The target was a glycosyl transferase family 3 N-terminal domain-containing protein from Paenibacillaceae.

Target sequence: MAHSQSKTEIVATHLRTRFMEGKVEGHEIVVALISMVKAGKINLDEVAPILSTVFFEQPQGILLALEKASNLIDDELIDSILHEVNQKA

Starting minibinder sequence: SLKALIRKAIEAMVASLSTTKEQIKKVKGFMKRQKKAIKQVEKQLKKAKEGIKKGINPGISEWLFLKVSFLHRFAKIALALAKEELAKLRA

Modelled complex:
């Protein structure tokens, strides 16, 4: 059983779960990841693996997410992700 | 990589359509939207740089700059890869 989980894996799992449950849209995930990069919580190089995990079955979904991301910031989602990552660290 | 992810996304977009004519139309529409996005983002980048320089709401200006820079990078890569895909479809 894998015992350790990287910060990137925690973020990806959390975001995928919320996305699959319909609690967050793809563009909100893009904005949240940008915020996490700004905060130093993840590196820019980690964004693509996270998005790949979230959009595993529908890779084309990232295109719509990119188009929508510029106009929406969800501070509650960002705070929730950062809280969960900090609790598990 | 980010480029590899966007390439896969564009390929999936194309694969969802059954004819080359539909595929070309979809890619051209996507390219047009990315060109518009790049122009809009470049205007926003200018505003973000000015806000940072002037110290106006520095936290918000820095957030705007990061968001807009990231989306600019996405749109530029997407446009370039869509151009490649269009060339393949016309070959």
């Amino acid at each position: 059983m894998a015992h350790s989980q990287s910060k990137t894996e925690i973020v990806a799992t959390h975001l995928r779960t919320r996305f699959m449950e319909g609690k967050v849209e793809g563009h909100e995930i893009v904005v949240a990841l940008i915020s996490m990069v700004k905060a130093g919580k993840i590196n820019l190089d980690e964004v693509a693996p996270i998005l790949s995990t979230v959009f595993f079955e529908q890779p084309q979904g990232i295109l719509l997410a990119l188009e929508k991301a510029s106009n929406l910031i969800d501070d509650e989602l960002i705070d929730s992700i950062l809280h969960e990552v900090n609790q598990k660290a | 990589s980010l480029k590899a992810l966007i390439r896969k996304a564009i390929e999936a977009m194309v694969a969802s359509l059954s004819t080359t004519k539909e595929q070309i139309k979809k890619v051209k529409g996507f390219m047009k939207r990315q060109k518009k996005a790049i122009k809009q983002v470049e205007k926003q980048l200018k505003k973000a740089k000015e806000g940072i320089k002037k110290g106006i709401n520095p936290g918000i200006s820095e957030w705007l700059f990061l968001k807009v820079s990231f989306l600019h990078r996405f749109a530029k890569i997407a446009l370039a890869l869509a151009k490649e895909e269009l060339a393949k479809l016309r070959a």

All structures and binding effects were predicted by computation, and none was measured.

The first mutant combined K8I and R33S. In the parent, initially the starting design, Lys8 of helix 1 lay against target Pro59, and Arg33 of helix 2 formed a salt bridge with target Glu67. The variant was predicted to be a compromised binder and could not be placed reliably on the target. Loss of the charge pair may have contributed, but the changes were not separated.

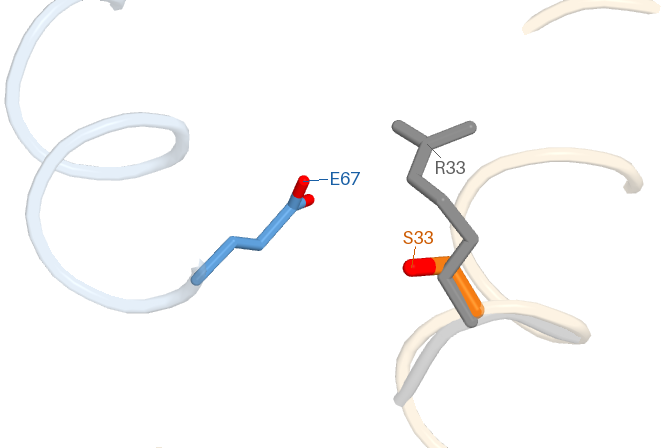
R33S overlaid on the parent pose near target Glu67, with the old side chain gray, the new one orange and target residues blue. These views use one predicted model apiece and draw its polar contacts as dashes; the text goes by what most predictions agree on, which may be fewer bonds.

W63E replaced a helix 3 tryptophan that rested on target Ile34, Ser35 and Lys38. The variant showed poorer predicted binding. No dependable complex emerged; glutamate probably could not replace the ring's broad packing in this parent.

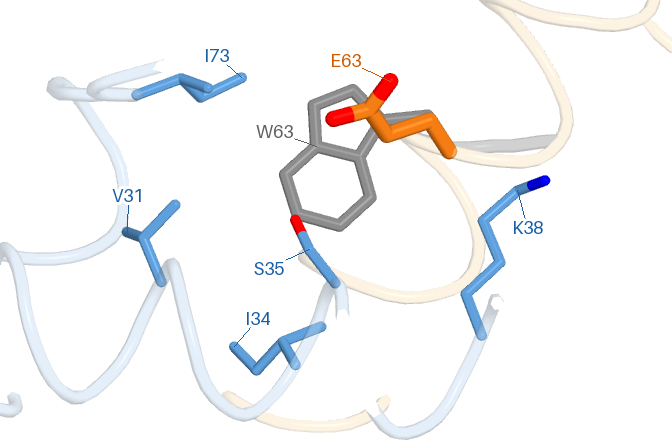
W63E overlaid on the parent pose near target Ile34, Ser35 and Lys38.

W63V exchanged the same ring for a small, branched hydrophobic side chain. The modelled interaction was weakened, and its geometry was uncertain. Hydrophobic character alone was apparently insufficient here.

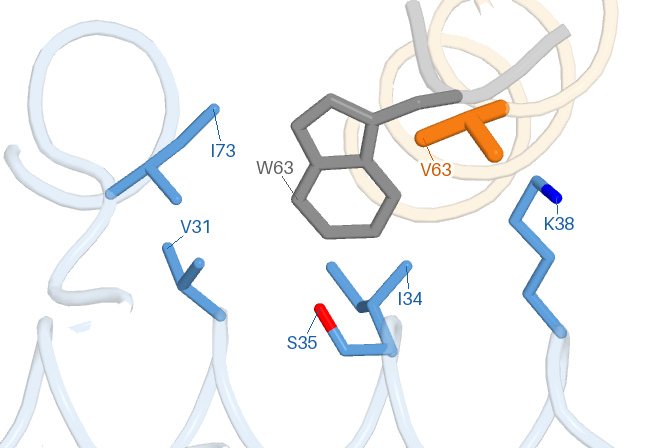
W63V overlaid on the parent pose near target Ile34, Ser35 and Lys38.

V41K changed a helix 2 valine that had no persistent target contact. In silico, it raised affinity greatly, and this mutant became the parent. Lys41 lay against target Ser70, hydrogen-bonding to it and to the backbone of target Ser70 and Ile73. Binder Gln44 also engaged target Ile73, and binder Phe30 reached target Glu67. Lysine's length probably let its amine reach backbone carbonyls where a target helix gives way to a loop.

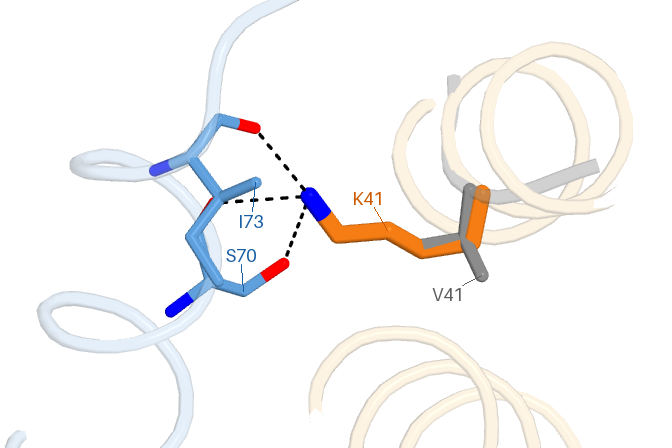
V41K near target Ser70 and Ile73, with the earlier binder overlaid on the new pose.

W63L was paired with F70K in helix 3. Trp63 still covered target Ile34, Ser35 and Lys38, while Phe70 sat among target Ile34, Leu44, Val47 and Leu66. The variant behaved computationally as a severely compromised binder, with no reliable placement. Burying a charge in that hydrophobic patch was a plausible cause, although Trp63 was also lost.

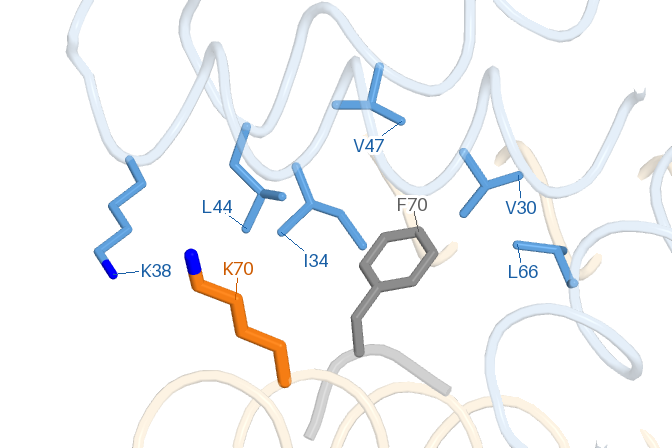
F70K with target Ile34, Leu44, Val47 and Leu66.

The next mutant carried A12E and Q34S. Ala12 of helix 1 touched target Pro59 and Gln60, and Gln34 of helix 2 grazed target Glu67. The variant showed poorer computed binding. Glu12 kept both neighbours, but Ser34 made no lasting contact, and binder Gln44 stopped packing against target Ile73. Serine may have been too short, or the added charge unfavorable.

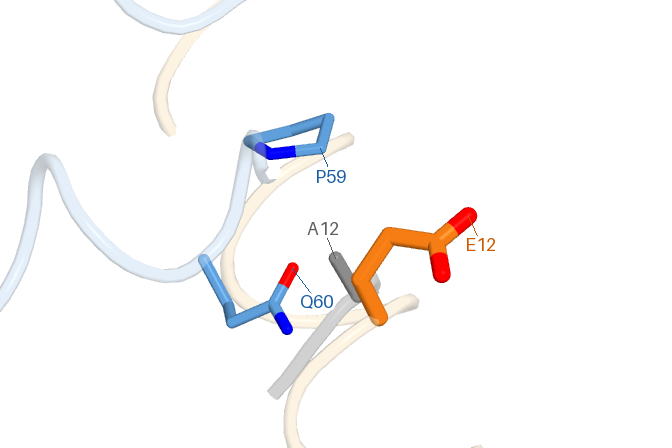
A12E with target Pro59 and Gln60.

Q34D and W63V altered the glutamine near target Glu67 and the tryptophan over target Ile34, Ser35 and Lys38. The predicted interaction was greatly weakened, and no arrangement was trustworthy. Repulsion between binder Asp34 and target Glu67 may have compounded the cost seen earlier for W63V.

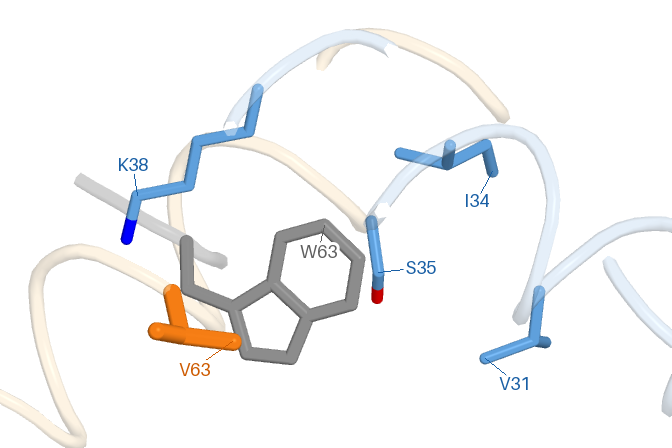
W63V with target Val31, Ile34, Ser35 and Lys38.

F30L and Q40R both lay in helix 2. Phe30 contacted target Leu63 and Glu67, whereas Gln40 only brushed target Ser70 and the Ile73 to Asp75 stretch. In silico, affinity was essentially unaltered, and the parent was kept. Arg40 formed a salt bridge with target Asp75 and a hydrogen bond to the target Ile73 backbone, but binder Lys41 lost its bond to that backbone, and Leu30 made only marginal contact. Gains and losses may have cancelled.

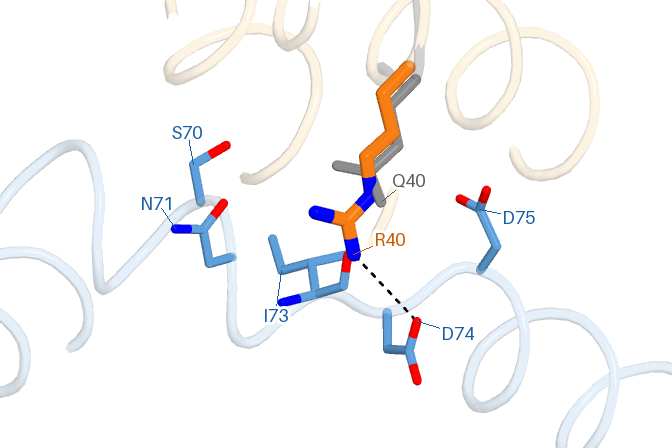
Q40R with target Ser70, Ile73, Asp74 and Asp75.

I56W enlarged a binder loop residue that touched target Val85. The variant was predicted to be equivalent to the parent and was not retained. Trp56 lay against target Asn86 instead, apparently trading one peripheral contact for another.

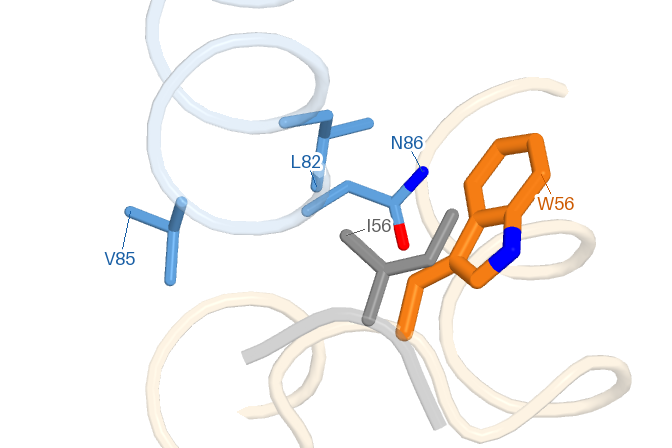
I56W with target Leu82, Val85 and Asn86.

A12L and W63Q changed the alanine beside target Pro59 and Gln60 and the tryptophan on target Ile34, Ser35 and Lys38. The variant showed much poorer predicted binding and gave no well-defined complex. Lost ring packing or crowding by Leu12 could have been responsible.

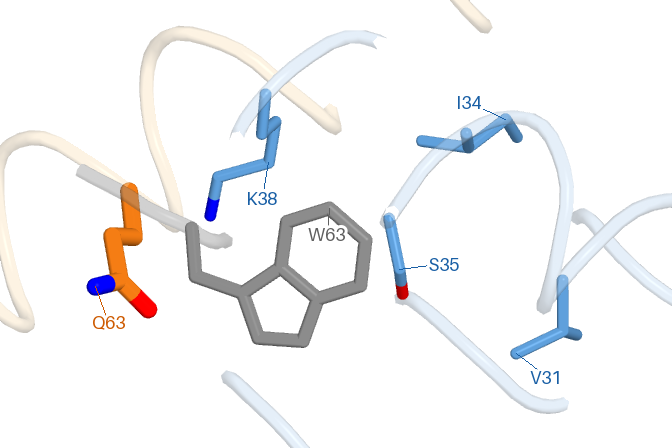
W63Q with target Val31, Ile34, Ser35 and Lys38.

Q34F put an aromatic ring in place of the glutamine that lightly touched target Glu67. The modelled interaction was greatly weakened. Phe34 packed against that glutamate, while binder Phe30 and Phe74 lost contact with it and binder Gln44 lost its packing on target Ile73. The ring probably displaced its neighbours while offering the carboxylate no polar partner.

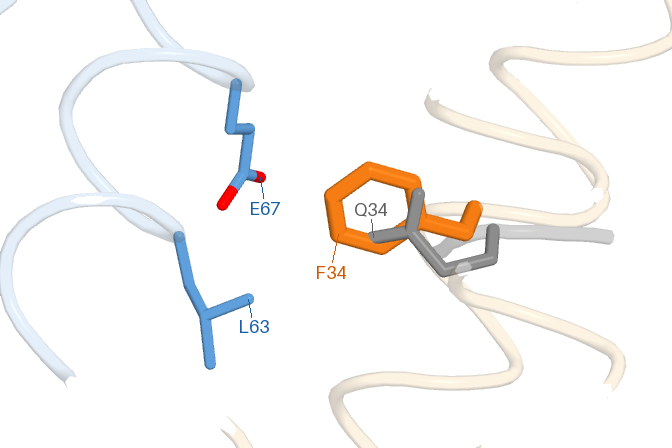
Q34F with target Leu63 and Glu67.

A48L was combined with F74A. Binder Ala48, in helix 2, had no stable target contact, and Phe74, in helix 3, touched target Leu63, Leu66 and Glu67. In silico, the pair raised affinity, and this mutant became the parent. Leu48 reached target Ile78, and Ala74 kept only target Leu66. Binder Ile6 also met target Leu66, and binder Gln34 hydrogen-bonded to target Glu67. Added hydrophobic contact, relief of crowding or both could explain the gain.

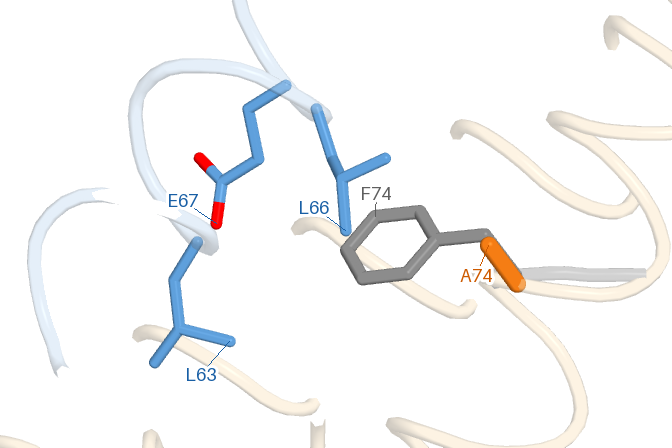
F74A with target Leu63, Leu66 and Glu67.

R33K and Q44K placed two lysines in helix 2. Arg33 had paired with target Glu67, while Gln44 had hydrogen-bonded to target Asp75 and the Ile73 backbone and touched target Ile78. The variant behaved as a compromised binder in the prediction. Lys33 kept the salt bridge and Lys44 formed one with target Asp75, but binder positions 41 and 44 lost their hydrogen bonds to the target backbone. Those bonds seemed to matter more than the extra charge pair.

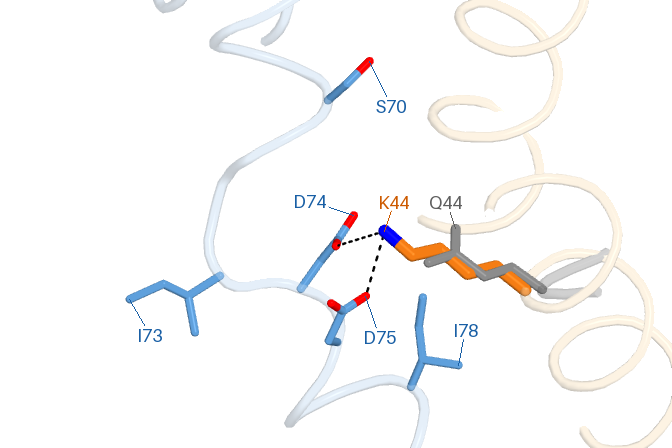
Q44K with target Ile73, Asp75 and Ile78.

A9I was then paired with Q44K, changing both that glutamine and a helix 1 alanine set against target Leu63. The variant showed much poorer computed binding and could not be positioned with confidence. Isoleucine may have been too bulky for the close approach, adding to any cost of Lys44.

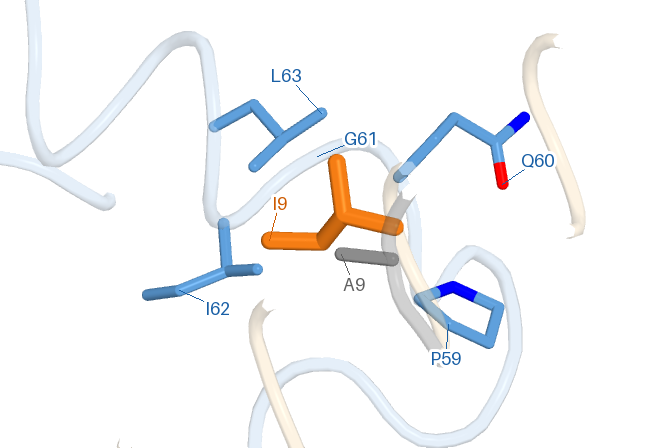
A9I overlaid on the parent pose near target Pro59, Ile62 and Leu63.

F30S and W63K removed two rings, with Phe30 now resting on target Leu63 and Trp63 on target Ser35 and Lys38. The predicted interaction was greatly weakened, leaving no credible complex. Lost packing and repulsion between binder Lys63 and target Lys38 were both plausible causes.

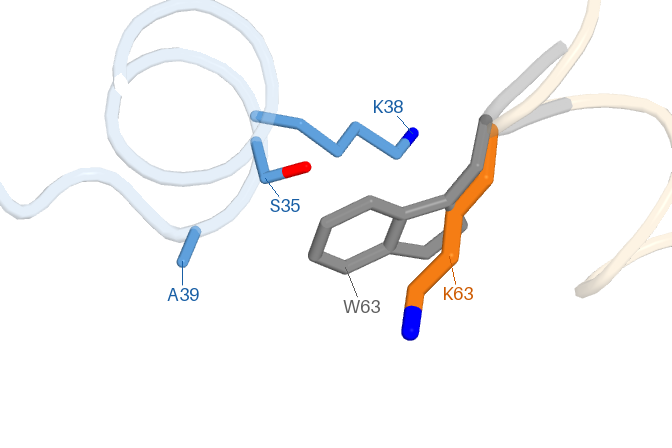
W63K overlaid on the parent pose near target Ser35, Lys38 and Ala39.

F30Y and W63E altered the same two contacts, adding a hydroxyl to one ring and replacing the other with an acid. In silico, they lowered affinity sharply, and the binding geometry was unresolved. W63E had been unfavorable alone in the starting design, and the hydroxyl may have been poorly suited to target Leu63.

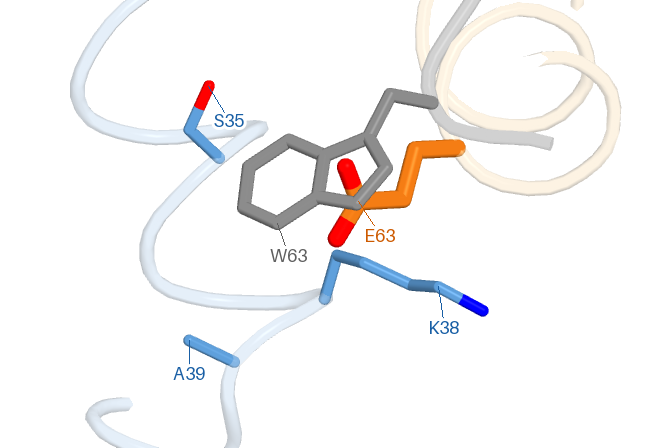
W63E overlaid on the parent pose near target Ser35, Lys38 and Ala39.

K8N and W63D changed the lysine on target Pro59 and the tryptophan on target Ser35 and Lys38. The variant was predicted to be an improved binder, and both changes were kept. Asn8 scarcely reached target Pro59, while Asp63 hydrogen-bonded to target Ser35 and lay against target Lys38. Binder Leu64, Lys67 and Phe70 gained contacts with target Ile73, Ser35 and Val30, respectively, although Phe70 left target Leu44. The short aspartate may have let helix 3 settle in a way that glutamate could not, but its effect was not isolated from that of K8N.

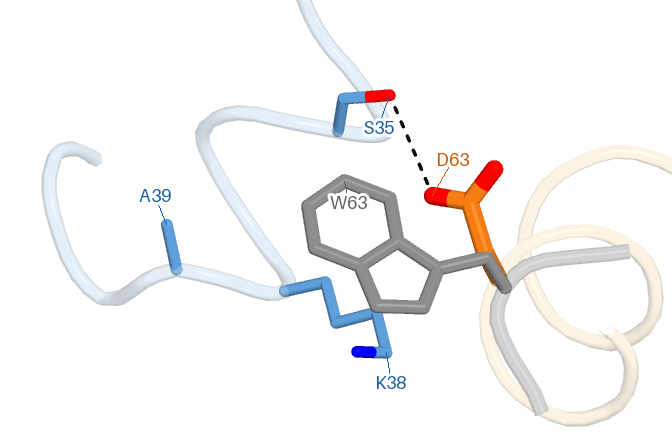
W63D with target Ser35, Lys38 and Ala39.

This mutant was the best overall. It carried K8N, V41K, A48L, W63D and F74A, had a confidently modelled interface and was predicted to bind far better than the starting design.

Final sequence: SLKALIRNAIEAMVASLSTTKEQIKKVKGFMKRQKKAIKQKEKQLKKLKEGIKKGINPGISEDLFLKVSFLHRAAKIALALAKEELAKLRA

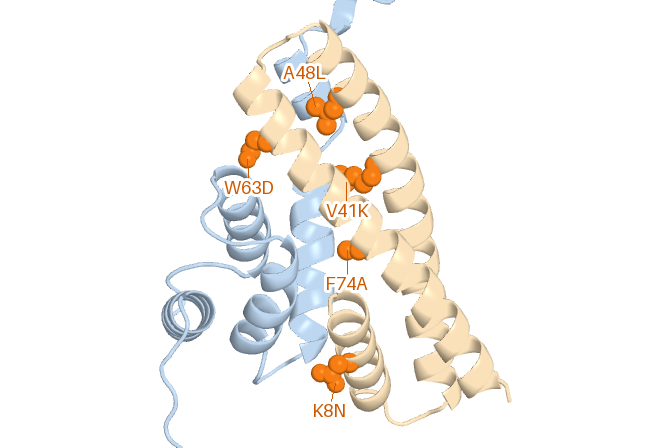
The final complex, with the target pale blue, the binder pale orange and side chains that differ from the start as orange spheres.

The predictions most clearly favored lysine at binder position 41, bonding to the backbone of target Ser70 and Ile73. The preferred helix 2 also kept Gln44 against target Ile73 and Asp75, and Arg33 and Gln34 as polar partners for target Glu67. Hydrophobic packing came from binder Ala9 and Phe30 on target Leu63, and binder Phe70 among target Val30, Ile34 and Val47. Binder Leu48, on target Ile78 and Leu82, was favored together with a small Ala74. At binder position 63, facing target Ser35 and Lys38, the only favorable mutant lacking tryptophan carried aspartate, accompanied by Asn8. The predictions argued against phenylalanine at binder position 34 and valine or glutamate at 63. Less certainly, because the changes came in pairs, they disfavored bulk at 9, lysine at 70, and trading the backbone hydrogen bonds of 41 and 44 for a salt bridge.